Designing a minibinder against a mycobacterial DUF732 protein

The chemical problem at this site is that greasy and charged side chains sit side by side. The target, a DUF732 domain-containing protein from Mycobacterium sp. GA-1285, presents a mostly helical surface where methionine, leucine and tryptophan mingle with acids and glutamines. A binder has to cover the nonpolar parts without leaving polar groups buried and unpaired. All structures and binding effects here are computed, and none is measured.

Target sequence, possibly a single domain of the protein: MVCAVPAGADNQDQQFFRTLDSLGFVVSDPPLVVSQGHMICDEGLAHGVSWGEIHSQLLQWGYSHESASVIAIAAIETYCPAYQSVADQIAEGI

Starting binder, 89 residues: SEANAASRLFRLLSEFLQGRISPEQVDELMELVERIAESLESREDALEFIANIMDFLEGSYERFPEELKELMEEVIRRLEELFERYRNQ

Folding the sequences together gives this model.
């Protein structure tokens, strides 16, 4: 079987990794980071889960404060740009 | 409220992502998913919500210890049944 990834999914995940790289985030487990990025959007923000709650879980996963902010901003900009106002607040430290 | 249920579900999925799952948590996940799905404004929103959770669990399945995969299979099966109930309304 050809192991081709759907073009849309592959492009989106590559954009996610490019954004993470541009923000100084080192990815040690790419499939996990992609799953975390989707979770922030699909199970988190889309259903009214606050940034404070999402941030708390990211810290429990072992991310530093700065890394948690970076992954969340990258996830929003890539997977759920409708929530850009949240990404802006995260970037400002609000 | 729905925000409280969503926060609890988010925390529960966070446990699953870290490879921690129990039969009690499977039941809790299903209760939360059903409660949130019923609160959504449309059947299409409920279907999308359930599908997203199934996709999350399926994408995470292979990273769990073998002894926990049977519980993951049960959750996915119950979610598929719930999805079909909404699809057939």

The binder meets the target mainly through helices 1 and 3. Each round alters the reference, meaning the best design so far, and changed positions always belong to the binder.

1. With S to Y at position 7, N to K at 52 and R to L at 63, predicted binding drops. Y7 rests on target E53 and K52 forms a salt bridge to target D42. However, L63 trades the arginine's salt bridge with target D29 for nonpolar contact with P31, while keeping L32. That trade may outweigh the gains, and the starting design stays the reference.

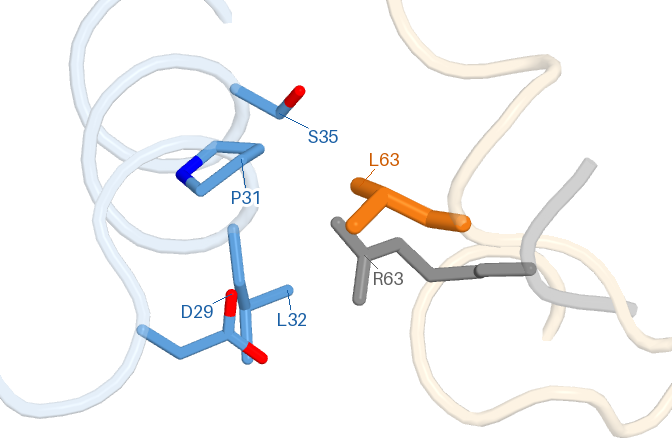
R to L at 63 near target D29, P31, L32 and S35, with the old side chain gray, the new one orange and target residues blue. Only one of the repeated predictions is pictured each time, with dashes for its possible hydrogen bonds; the text follows the consensus of the predictions, so the two can differ.

2. The variant with S to L at position 7 and L to I at 17 loses much of its predicted affinity. S7 only grazes target V49 and E53, while L17 lies against target L32 and W61. The variant has no reliable modelled placement, so its contacts cannot say which change matters.

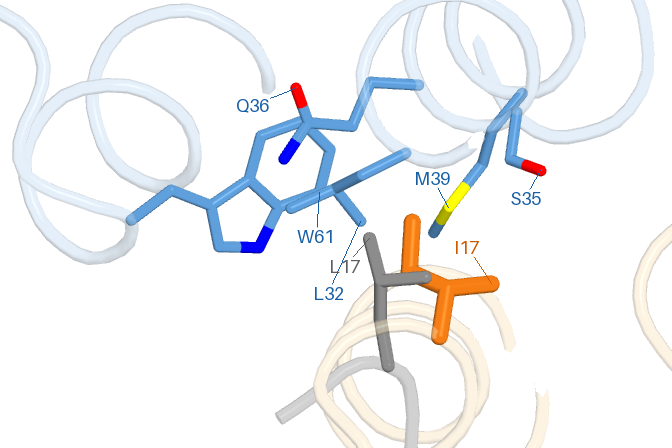
L to I at 17, with target L32, Q36, M39 and W61.

3. Given L to M at position 17 and I to V at 53, the binder is predicted to bind more strongly than the reference. M17 keeps target L32 and W61 and also reaches Q36, plausibly because it is longer and more flexible. Where I53 leans on target E43, V53 has a backbone hydrogen bond to it. Either could help, and both carry forward in the new reference.

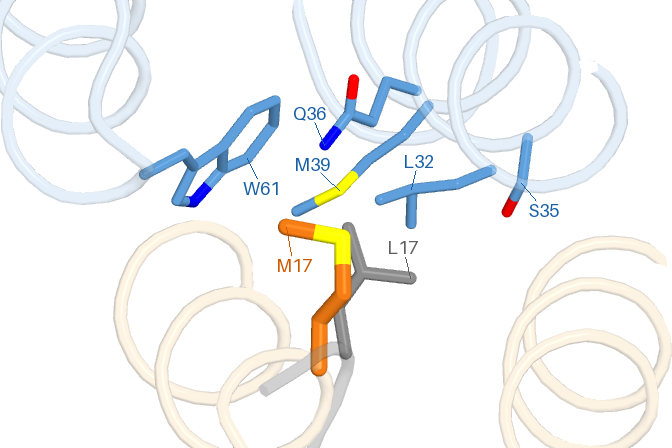
L to M at 17, with target L32, Q36, M39 and W61.

4. The variant with F to Y at position 10, R to F at 11 and F to L at 49 looks like a far worse binder in the prediction. Y10 occupies the same pocket as F10, formed by target M39, E43, G44, V49, I54 and Q57, where its hydroxyl may be awkward to bury. F11 gives up the salt bridge to target E53. L49 still meets target H47, but binder L40 no longer does, and the V53 hydrogen bond disappears.

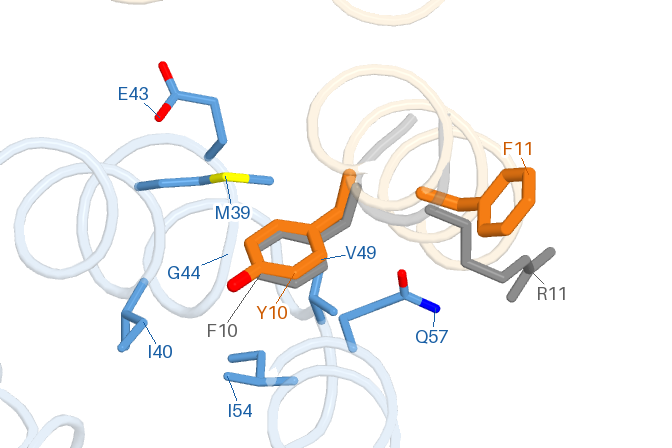
F to Y at 10 and R to F at 11, with target M39, E43, I54 and Q57.

5. After R to T at position 11, M to I at 17 and F to I at 56, computed binding falls sharply. T11 loses target E53, and I17 retains only target W61, letting go of L32 and Q36. I56 still reaches target M39. Isoleucine at 17 also features in round 2, which suggests that branching near the backbone suits this spot poorly, though neither round isolates it.

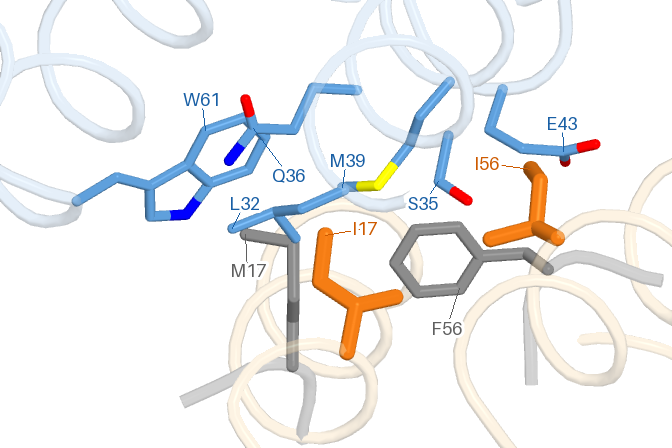
M to I at 17 and F to I at 56, with target L32, Q36, M39 and W61.

6. Changing N to G at position 52 and R to M at 63 costs a great deal of predicted affinity. Glycine leaves target D42 uncovered and may loosen helix 3. M63 stays against target L32 but cannot pair with D29, the same salt bridge that is lost in round 1.

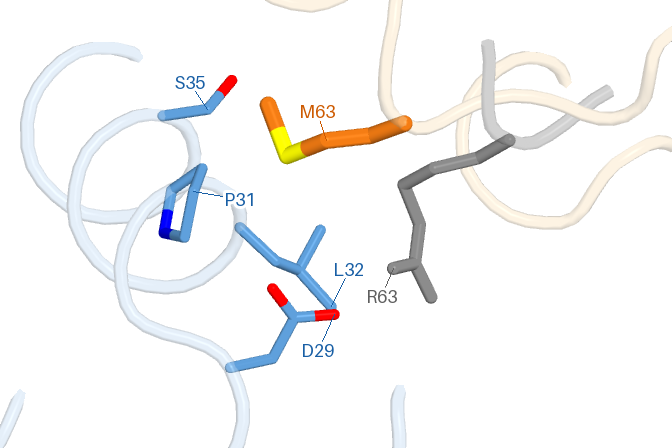
R to M at 63, with target D29, P31 and L32.

7. With F to Y at position 10 and S to T at 14, the variant is expected to bind far less strongly than the reference. No dependable pose emerges. S14 normally hydrogen bonds to target Q57 and W61, so an added methyl there could crowd them, just as the added hydroxyl could disturb the pocket around position 10.

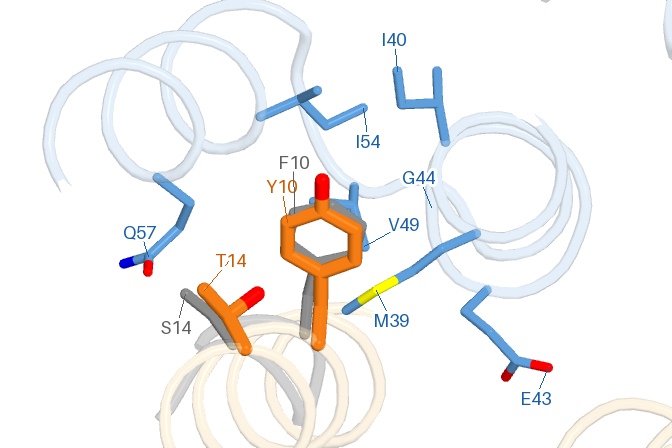
F to Y at 10 and S to T at 14, with target M39, E43, I54 and Q57.

8. The variant with A to E at position 6, Q to M at 18 and F to A at 49 models as a much poorer binder. E6 and M18 keep their predecessors' partners, target H47 and W61 respectively. A49 hardly reaches H47, and binder L40 loses it too. Stripping cover from that histidine is a likely cost, as is placing another acid near target E43.

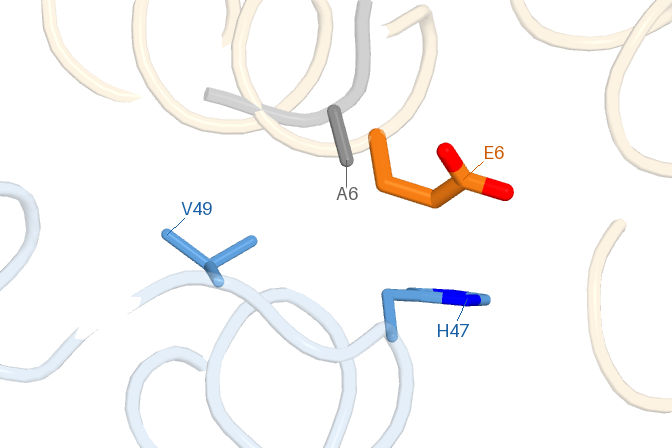
A to E at 6, with target H47 and V49.

9. Predicted binding drops steeply with A to H at position 6, R to Y at 20 and L to Y at 40. H6 and Y40 both hydrogen bond to target E43, while Y20 loses the arginine's faint contact with target Q60. Meanwhile binder F10 slips off target V49, and binder L13 off E43. The larger residues seem to buy hydrogen bonds at the expense of the existing fit.

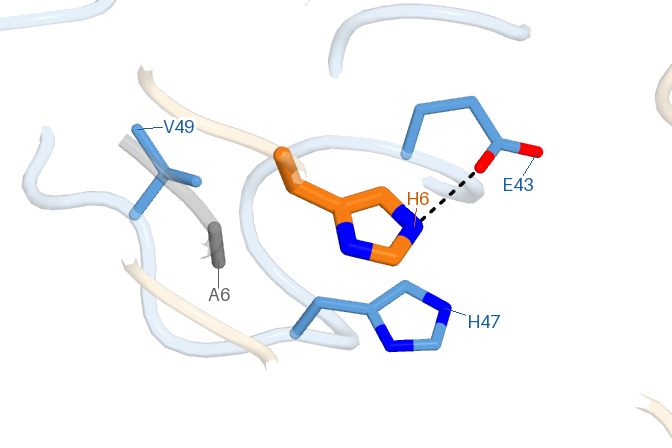
A to H at 6, with target E43, H47 and V49.

10. The variant with A to Y at position 5, L to F at 57 and S to I at 60 gains predicted affinity. None of the old side chains holds a steady contact, and of the new ones only I60 brushes the target, at S35. The contacts do not explain the gain, though firmer packing within the binder is one possibility. This variant becomes the reference.

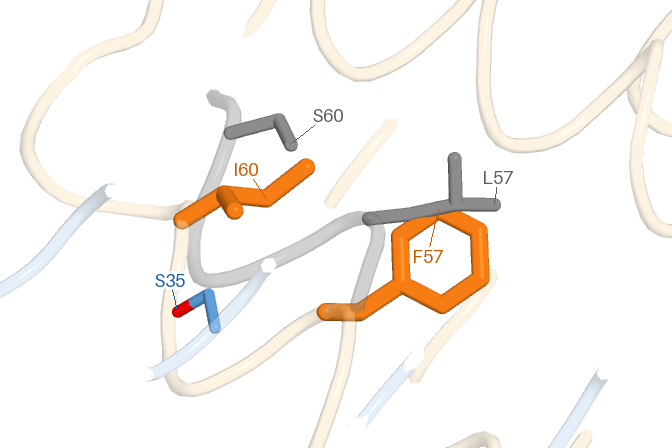
S to I at 60 and L to F at 57, with target S35.

11. With A to S at position 3, D to N at 55 and E to R at 70, the variant is predicted to bind about as strongly as the reference, which stays. Position 3 loses a faint touch on target H47 and G48, and the other two make no steady contact before or after. Binder R11 also loses its salt bridge to target E53, at no apparent cost.

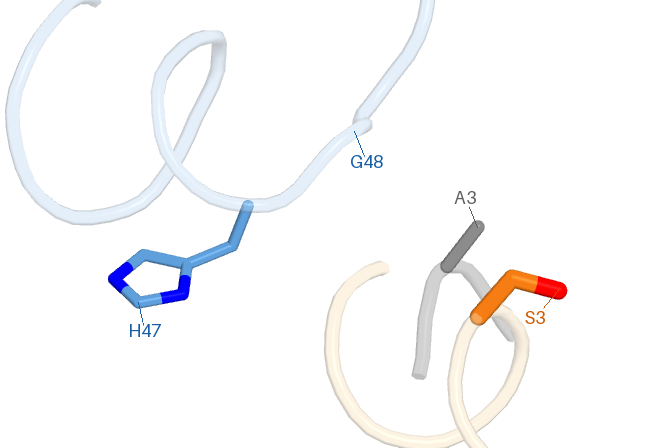
A to S at 3, with target H47 and G48.

12. Pairing A to S at position 3 with R to K at 11 gives what looks like neither a better nor a worse binder in the model. S3 skims target H47 and G48 as alanine does, while K11 only grazes target Q57 and leaves E53 unpaired. That salt bridge again seems dispensable, so its loss may not explain rounds 4 and 5. Neither change is kept.

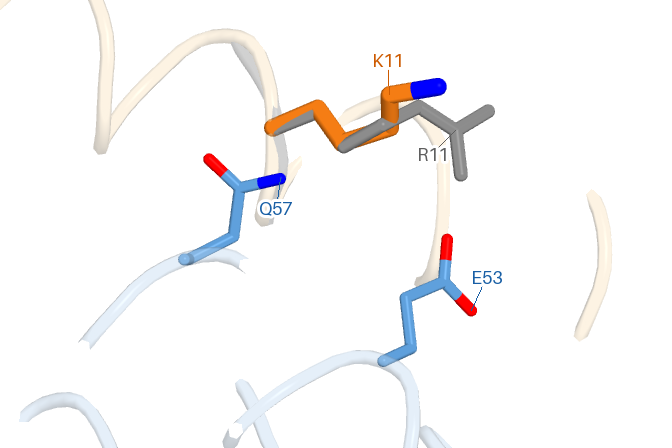
R to K at 11, with target E53 and Q57.

13. Given E to Q at position 2 and F to L at 10, computed binding falls a long way. The variant cannot be placed with confidence. In the reference, E2 hydrogen bonds to target H47 and F10 fills its pocket. Leucine probably underfills that space, although the lost charge at 2 may contribute.

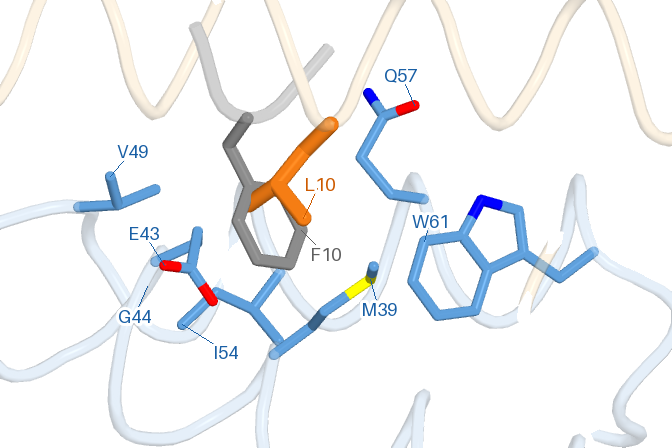
F to L at 10, with target M39, E43, V49, I54 and Q57.

14. The variant with M to Y at position 54, F to P at 56 and R to K at 87 suffers a large loss of predicted affinity. Positions 54 and 87 make no steady target contact either way. P56 gives up the ring's hold on target M39, and binder R63 comes away from target L32. Proline probably also distorts helix 3, since it lacks a backbone NH.

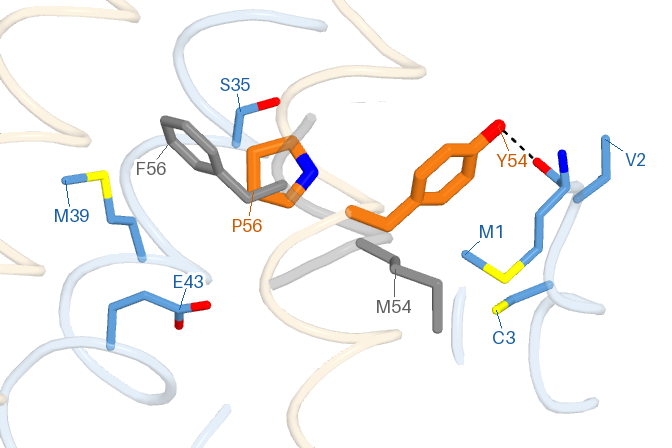
F to P at 56 and M to Y at 54, with target S35, M39 and E43.

15. With A to S at position 3 and N to W at 52, binding is predicted to be far weaker than the reference's. No trustworthy pose is found. Because S3 is tolerated in rounds 11 and 12, suspicion falls on tryptophan, which may be too bulky where asparagine sits against target D42.

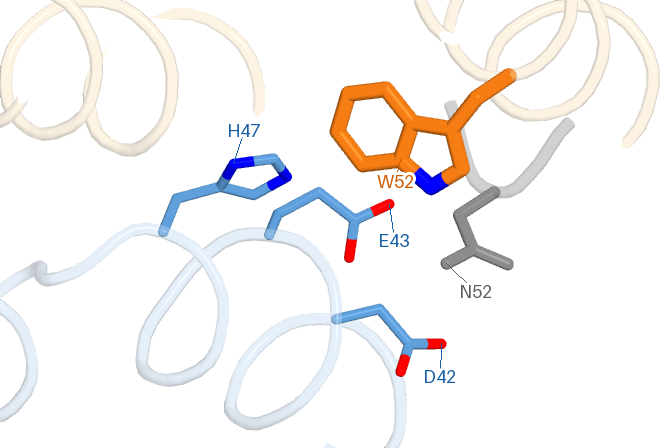
N to W at 52, with target D42, E43 and H47.

16. The variant with F to H at position 10, S to N at 14 and E to Q at 80 looks like a much worse binder by computation. Its placement is uncertain, so the reasoning rests on the reference, where E80 has no steady target contact. Histidine would put a smaller, polar ring in the F10 pocket, and asparagine could upset the hydrogen bonds to target Q57 and W61.

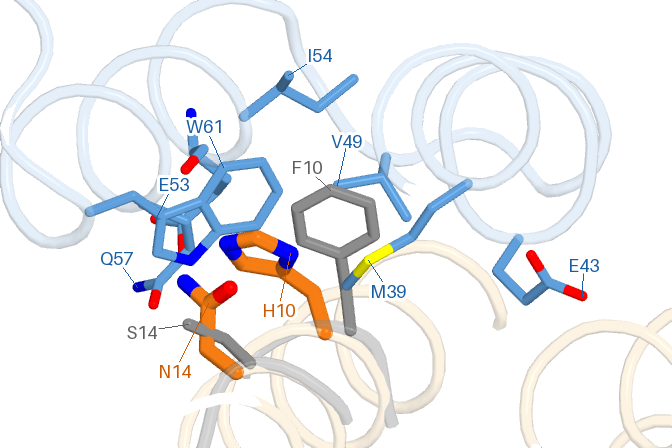
F to H at 10 and S to N at 14, laid onto the reference pose, with target M39, I54, Q57 and W61.

17. After S to Y at position 14, R to Y at 63 and R to Y at 87, predicted binding drops heavily. Y14 leans on target W61 but loses the serine's hydrogen bonds. Y63 moves to target P31, abandoning D29 and L32, while Y87 stays clear of the target. Binder F10 also loses target V49. Ring contacts appear to be poor substitutes for these polar pairings.

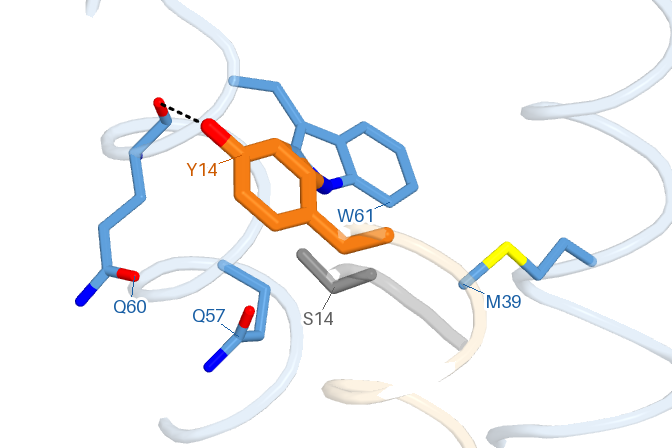
S to Y at 14, with target Q57, Q60 and W61.

The best design overall comes from round 10 and carries Y5, M17, V53, F57 and I60. It has a confidently modelled interface and is predicted to bind far better than the start.

Final binder: SEANYASRLFRLLSEFMQGRISPEQVDELMELVERIAESLESREDALEFIANVMDFFEGIYERFPEELKELMEEVIRRLEELFERYRNQ

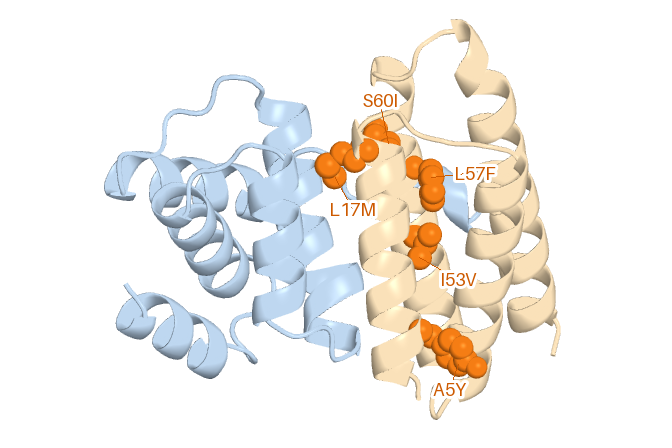
The final complex, with the target pale blue, the binder pale orange and side chains that differ from the start as orange spheres.

So what does this target want? Every round combines changes, so single-position preferences are inferences. On helix 1, the predictions favor phenylalanine at 10 in the pocket lined by target M39, V49 and I54, a small serine at 14 bonding to target Q57 and W61, and a flexible methionine at 17 spanning target L32, Q36 and W61. Around target H47 they favor keeping binder A6, L40 and F49. On helix 3 they favor a modest polar side chain at 52 beside target D42, valine at 53 beside E43, phenylalanine at 56 on M39, and arginine at 63 paired with D29. The hydrophobic set Y5, F57 and I60 is favored despite scarcely meeting the target, while positions 3 and 11 allow conservative swaps.

The predictions argue against polar or smaller replacements at 10, anything larger than serine at 14, isoleucine at 17, glycine or tryptophan at 52, proline at 56 and an uncharged residue at 63. New hydrogen bonds or salt bridges that come at the expense of these contacts bring no predicted gain.